# Changing a nanobody against a glycolipid-binding domain protein

The target is a glycolipid-binding domain-containing protein from Phyllobacteriaceae. Its site spans strands and loops, mixing aromatic side chains with several acidic ones.

Target sequence: MPEDVKIIRWREWDGPGLEHLVLQERAGEVSADSVAVCSGQTPFAVRYRIACDVGWHARRVVVDMIGSGRTLVLAADGDGRWTRDGLPMPELDGIFDPDLTITPFTNTLPIRRLQLSAGQSAEITTAFIDFPALTVVANPQRYTCLEEGRRYLYESRASDFRRELEIDRNGLVVDYPDFWRRG

Starting nanobody: QVQLQESGGGLVQAGGSLKLSCTASGLTDDINAMGWFRQIARKKREFVASISLGGNITNYLDSVKGRFIISRDDAKNTLYLQMNSLKPEDTAVYYCAASESYLGWYLPEAYDYWGQGTQVTVSS

The predicted pose of the binder on its target:
């Protein structure tokens, strides 16, 4: 494997689900290609691909629900304008980060883009993609850097949901309490 | 078919308590969470509380945390919301909901089944 290719695996905290991510940084572009096997009462599997520019601004999200033929393509122009399957989605105007509920990978995107110092917070809105229905909504969130390069607090702005995320040197989640861990 | 029926609403004075119940029938293996939402006339439904069906993950609207307690009785397929220290701003129609979504249980868009609602009125 070239040294700019990383293979990352996550396990569900309380279940048999697993994710295998191939992450590449090449020619100033970032590419994530992953398969997540998700548990739950009706298990499903997802292949997703996310392309980001050098600033970790997401430009394209492709989701394929394995075996069902259901897909989703979100594209961004880099200026906060989005399309879903080729049609404009103005409700996502000004958003830079997708947030896929089946993976901790998308938490890396704002961590790398925002470059927060210890004690700094940023309020952002994400393109929040939930499964299995493939709904897409704008979702306000807050990230706080607790320890640069190591610990970040993720908070929902709609509830008391909050989790301290442990990340590795590349901003990839090591521990997302109650949901995922590196494995 | 999943069917949800709320009960326990009513009129209460500020500082008082109510316990809402939601009886569920037809719950399938696809349901991952249940929750309570509330709605003041002509406004969007507001998240109040959610609980995963394993019972190990609960979340609350910040303004009700510490006053409201969500719980479930699996044997009776009944969801509860204990509401303490009620305030006039808690006045709303309260809805029980059930979700097949993997996560995002604080968003109304994540919920697939809804009850008819029960009125809670808190007088000052």

Numbering is sequential along each chain and follows no antibody scheme. All structures and binding outcomes here are computed predictions, not laboratory measurements. Each design is compared with the reference, the best design so far, which is initially the starting nanobody.

## Asp29Gln, Asn56Val and Ser101His

Binder Asp29 in CDR1 grazes target Gln41 and Thr42, while Asn56 in CDR2 has no stable partner. Ser101 in CDR3 brushes target Asp130, Phe131 and Pro132. Do these changes compromise recognition?

Yes, predicted recognition is severely compromised. No reliable pose emerges, so contacts cannot explain the loss or single out a change.

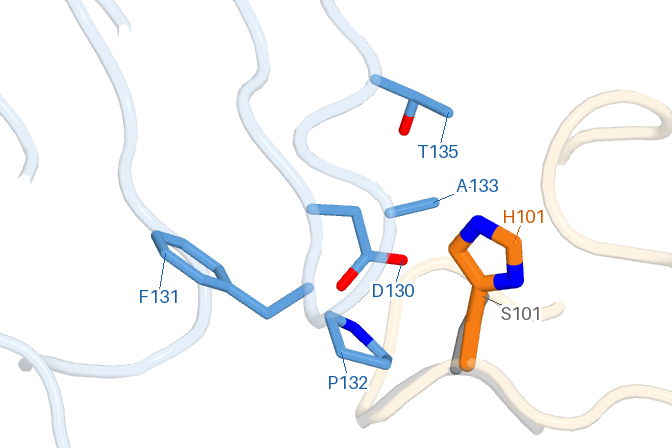
Ser101His, with the old side chain gray, the new one orange, and target Asp130, Phe131, Pro132, Ala133 and Thr135 blue. These views use one predicted model apiece and draw its polar contacts as dashes; some don't hold up in repeat predictions, and the text doesn't count them.

## Leu103Ile

Leu103 in CDR3 rests against target Thr101, Phe179 and Trp180. With isoleucine there, would the binder hold on more firmly?

No, it is predicted to hold about as firmly, and the reference stays. Ile103 keeps target Thr101 and Phe179 but loses Trp180, suggesting that this last contact is dispensable.

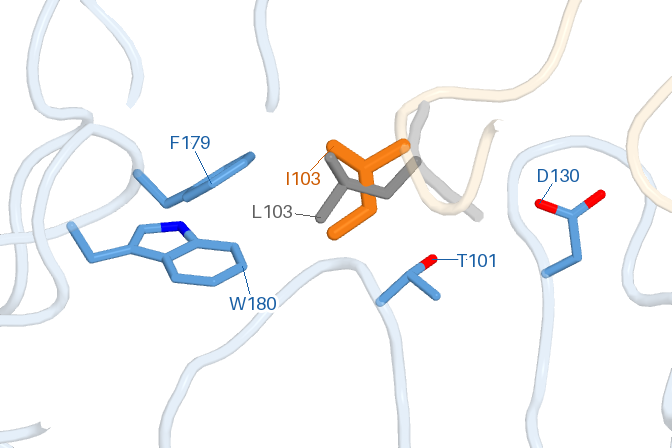
Leu103Ile beside target Thr101, Asp130, Phe179 and Trp180.

## Leu107Ile

Leu107 in CDR3 lies against target Phe128. Could isoleucine give a tighter hold?

Yes, the predicted hold is much tighter, and this design becomes the reference. Ile107 keeps target Phe128 and adds Val137 and Asn139, while binder Tyr106 moves its hydrogen bond from target Asn139 to Tyr154. Branching nearer the backbone probably fits this strand surface better.

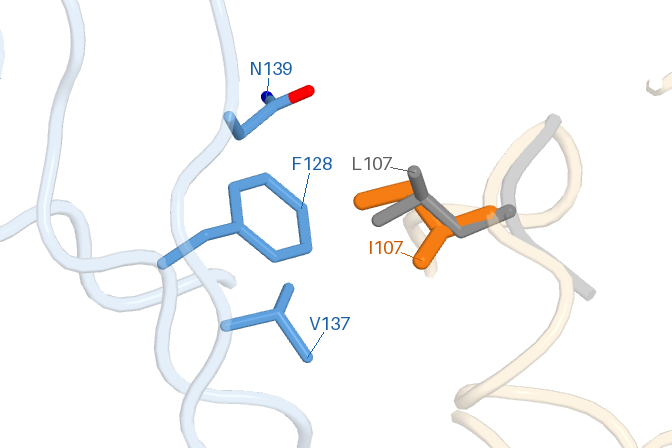
Leu107Ile beside target Phe128, Val137 and Asn139.

## Ser101Thr

Binder Ser101 now hydrogen-bonds to target Asp130. Is threonine predicted to strengthen or weaken binding?

It is predicted to weaken it greatly. Thr101 touches target Asp130 without the hydrogen bond, and binder Tyr106 and Ile107 each lose a contact. The extra methyl group may keep the hydroxyl from aligning with the carboxylate.

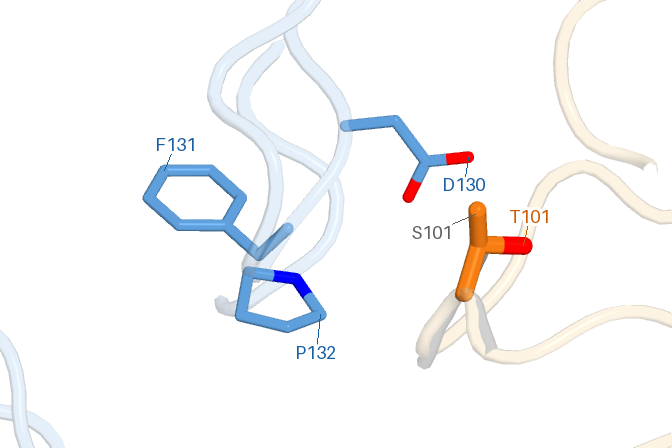
Ser101Thr beside target Asp130, Phe131 and Pro132.

## Asp29Asn and Ile57Phe

Binder Asp29 skims target Gln41 and Thr42, and Ile57 in CDR2 sits against target Phe179. If the reference acquires both changes, which way does binding move?

Probably nowhere: predicted binding stays flat, and neither is kept. Asn29 remains peripheral, while Phe57 meets target Asp178 instead of Phe179, apparently an even trade.

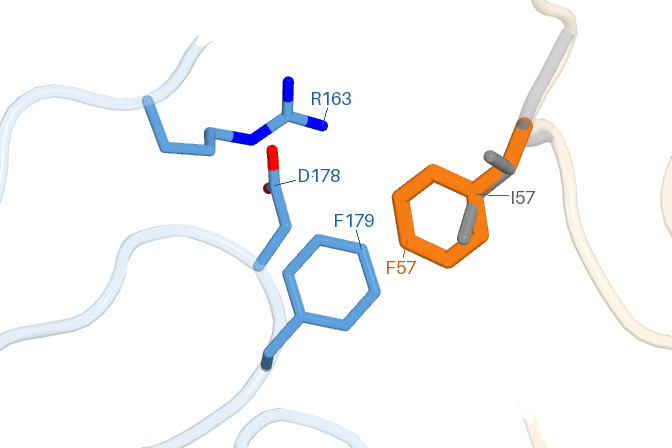
Ile57Phe beside target Arg163, Asp178 and Phe179.

## Gly55Asn and Tyr106Trp

Gly55 in CDR2 makes no lasting contact. Tyr106 in CDR3 hydrogen-bonds to target Tyr154 and lies against Ser156, Ser159 and Phe161. Is this design a gain, a loss or neutral?

It is a predicted gain, and both changes carry forward. Trp106 keeps those three packing partners and hydrogen-bonds to target Ser156 instead. Since Asn55 also lacks a partner, the broader ring plausibly helps, though neither change is tested alone.

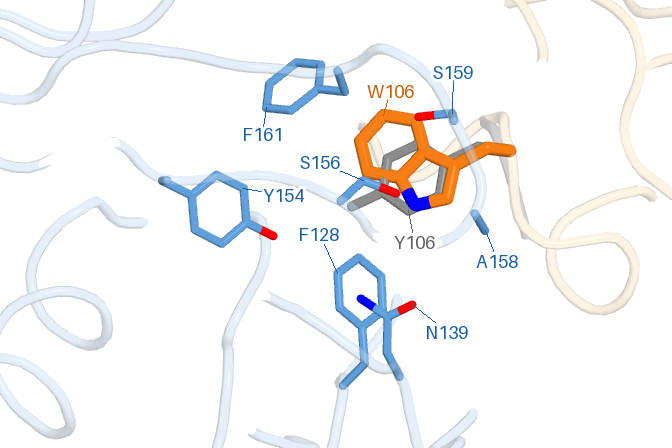
Tyr106Trp amid target residues including Tyr154, Ser156, Ser159 and Phe161.

## Ile57Arg, Leu103Gln and Ala110Val

In this reference, binder Ile57 only grazes target Arg163, Asp178 and Phe179. In CDR3, Leu103 rests on target Phe179 and Ala110 brushes target Asp130. Do these changes compromise recognition?

No, predicted recognition improves, and all three join the reference. Arg57 forms salt bridges with target Asp14 and Asp178, despite the like charge of Arg163 nearby. Gln103 keeps target Phe179 and hydrogen-bonds to the backbone of target Thr101, while Val110 settles against target Asp130. Charge pairing, hydrogen bonding and added bulk could each contribute.

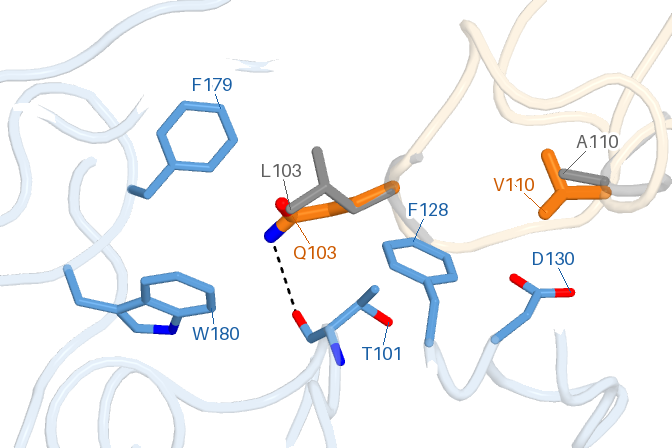
Leu103Gln and Ala110Val with target Thr101, Phe128, Asp130, Phe179 and Trp180.

## Asp30Glu, Gln103Ile and Trp106Gly

Asp30 in CDR1 hydrogen-bonds to target Thr42, and binder Gln103 to the backbone of target Thr101. Binder Trp106 covers target Ser156, Ser159 and Phe161. With all three replaced, would the binder hold on more firmly?

No, it is predicted to hold less firmly. The pose shifts, and all three positions lose their hydrogen bonds. Ile103 still packs, but Gly106 merely skims target Phe161 and Phe179. Losing the large ring is a plausible cause, though it is not isolated.

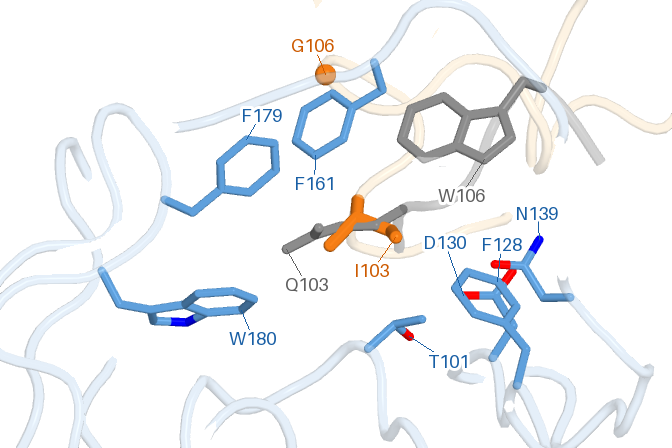
Gln103Ile and Trp106Gly amid target residues including Thr101, Phe161 and Phe179.

## Ser101Glu

Binder Ser101 still hydrogen-bonds to target Asp130. Could glutamate give a tighter hold?

No, the predicted hold is far looser. Glu101 gains a hydrogen bond to the backbone of target Ala133 but brings negative charge beside Asp130. Repulsion probably hurts, although the loss with uncharged threonine suggests that serine's small size and hydrogen bond matter too.

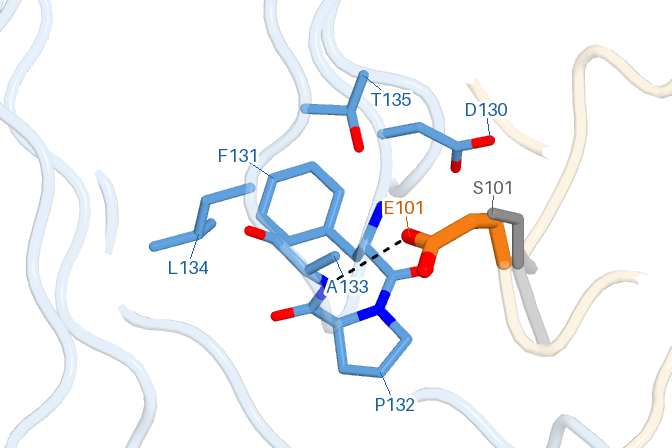
Ser101Glu beside target Asp130 through Thr135.

## Asp30Glu

Binder Asp30 hydrogen-bonds to target Thr42. Is glutamate alone predicted to strengthen or weaken binding?

Neither: predicted binding stays about the same, and the reference keeps aspartate. The longer Glu30 hardly touches target Thr42, so that bond seems unimportant. This points to binder positions 103 and 106 for the earlier loss involving Asp30Glu.

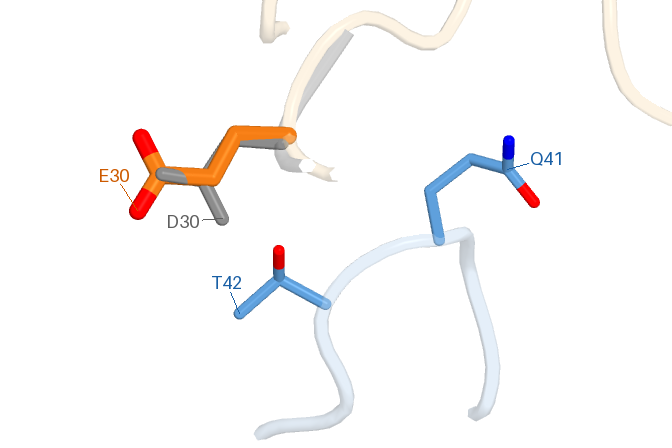
Asp30Glu beside target Gln41 and Thr42.

## Asn59Leu and Tyr102Phe

Asn59 in CDR2 hydrogen-bonds to target Asp160 and touches Phe161. Tyr102 in CDR3 hydrogen-bonds to target Glu12 and nestles among target Cys38, Ser39, Phe44, Thr101, Ile102 and Phe131. If the reference takes both changes, which way does binding move?

Sharply downward, according to the prediction. Leu59 and Phe102 retain some packing but lose both side-chain hydrogen bonds, and binder Tyr60 loses its backbone bonds to target Asp160. The missing polar groups probably explain the drop, in unknown shares.

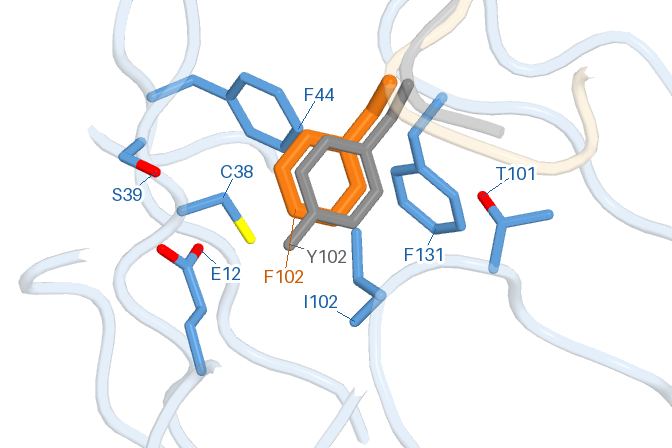
Tyr102Phe amid target residues including Glu12, Cys38, Phe44 and Phe131.

## Asp30Gly, Asn32Phe and Tyr102Lys

In CDR1, Asp30 hydrogen-bonds to target Thr42, and Asn32 to the backbone of target Gln41. Binder Tyr102 fills the pocket by target Glu12. Is this design a gain, a loss or neutral?

It is a predicted loss. Gly30 only brushes target Gln41, and Phe32 finds no stable partner. Lys102 forms a salt bridge with target Glu12 and bonds to the backbone of Ser39, but the ring's packing disappears. The new bonds apparently cannot offset the combined losses.

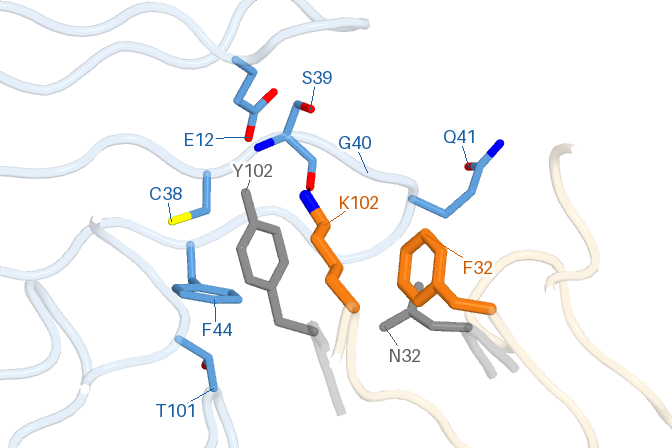
Tyr102Lys and Asn32Phe amid target residues including Glu12, Ser39, Gln41 and Phe44.

## Asn59Lys and Tyr102Ile

Binder Asn59 bonds to target Asp160, while binder Tyr102 bonds to target Glu12 from its largely nonpolar pocket. Do these changes compromise recognition?

Yes, predicted recognition suffers badly. Both original hydrogen-bonding groups are gone, but without a dependable pose the cause remains uncertain.

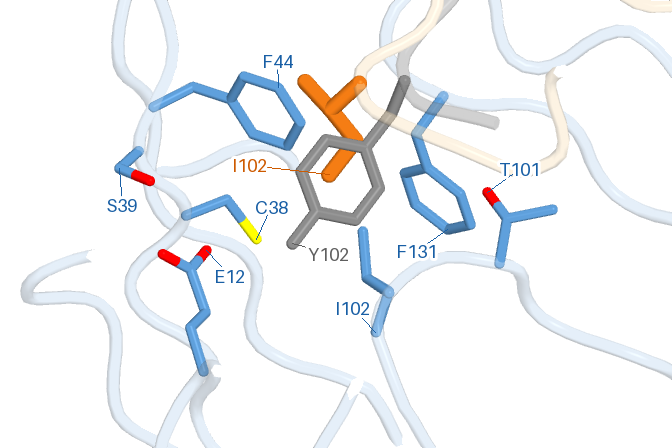
Tyr102Ile amid target residues including Glu12, Phe44, Ile102 and Phe131.

## Arg57Glu, Glu100Asp and Glu109Asp

Binder Arg57 pairs with target Asp14 and Asp178. In CDR3, Glu100 grazes target Phe131 and Pro132, and Glu109 rests on target Val137. With these changes, would the binder hold on more firmly?

No, it is predicted to hold far less firmly, and its placement is unresolved. Glu57 might be repelled by the two target aspartates, but the shortened CDR3 side chains could also contribute.

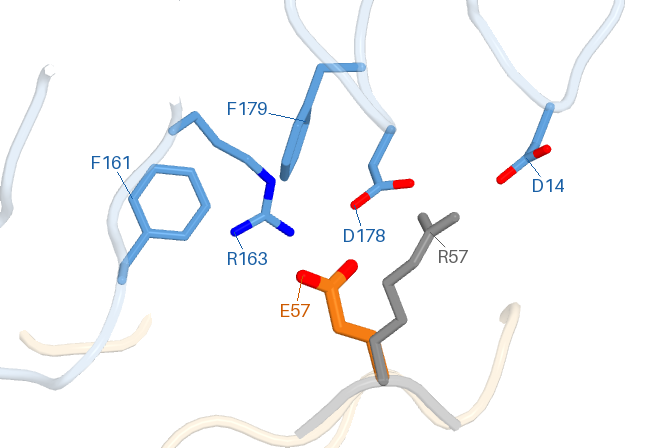
Arg57Glu laid onto the earlier design's pose, with target Asp14, Phe161, Arg163, Asp178 and Phe179.

## Asn59Lys

Binder Asn59 bonds to target Asp160 and lies against Phe161. Could lysine alone give a tighter hold?

No, the predicted hold is much looser. Lys59 lies against target Asp178 and Phe179 rather than pairing with Asp160, and binder framework residue Phe47 loses target Ser159. As with leucine, losing the short amide's hydrogen bond is a likely cause. This change could suffice to explain the loss when it accompanies Tyr102Ile.

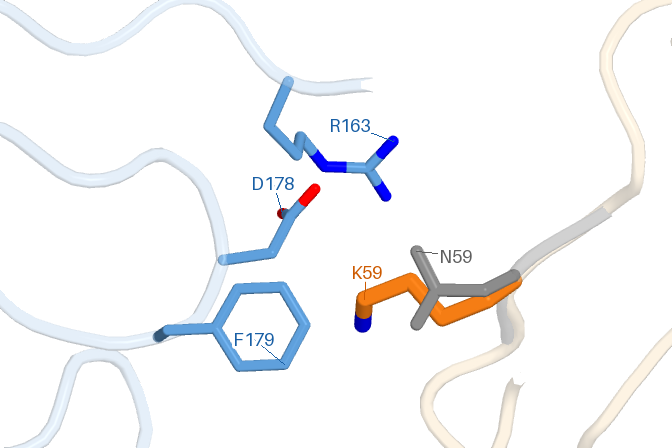
Asn59Lys, with the old binder laid onto the new pose, beside target Arg163, Asp178 and Phe179.

## What the target wants

The best design overall carries Gly55Asn, Ile57Arg, Leu103Gln, Tyr106Trp, Leu107Ile and Ala110Val, and is predicted to bind far better than the start.

Final nanobody: QVQLQESGGGLVQAGGSLKLSCTASGLTDDINAMGWFRQIARKKREFVASISLGNNRTNYLDSVKGRFIISRDDAKNTLYLQMNSLKPEDTAVYYCAASESYQGWWIPEVYDYWGQGTQVTVSS

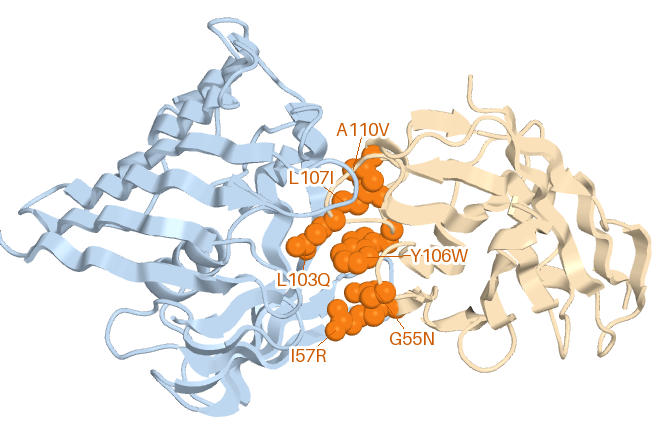
The final complex, with the target pale blue, the binder pale orange and side chains that differ from the start as orange spheres.

The predictions favor an interface carried by CDR3 and CDR2. Single changes give the clearest support to three binder residues: Ile107 against target Phe128, the small Ser101 bonded to target Asp130, and Asn59 bonded to target Asp160. Framework residues Tyr60 and Lys65 also engage that last aspartate.

Combined changes suggest that the binder also benefits from tyrosine's ring and hydroxyl at 102, a large aromatic at 106, and a positive charge at 57 facing target Asp14 and Asp178. Binder Gln103 and Val110 may help, while positions 29 and 30 tolerate the conservative Asp29Asn and Asp30Glu.

The predictions disfavor extra bulk or negative charge at binder position 101 and lysine at 59. Less certainly, they disfavor leucine at 59, an acid at 57, and removing the rings at 102 or 106.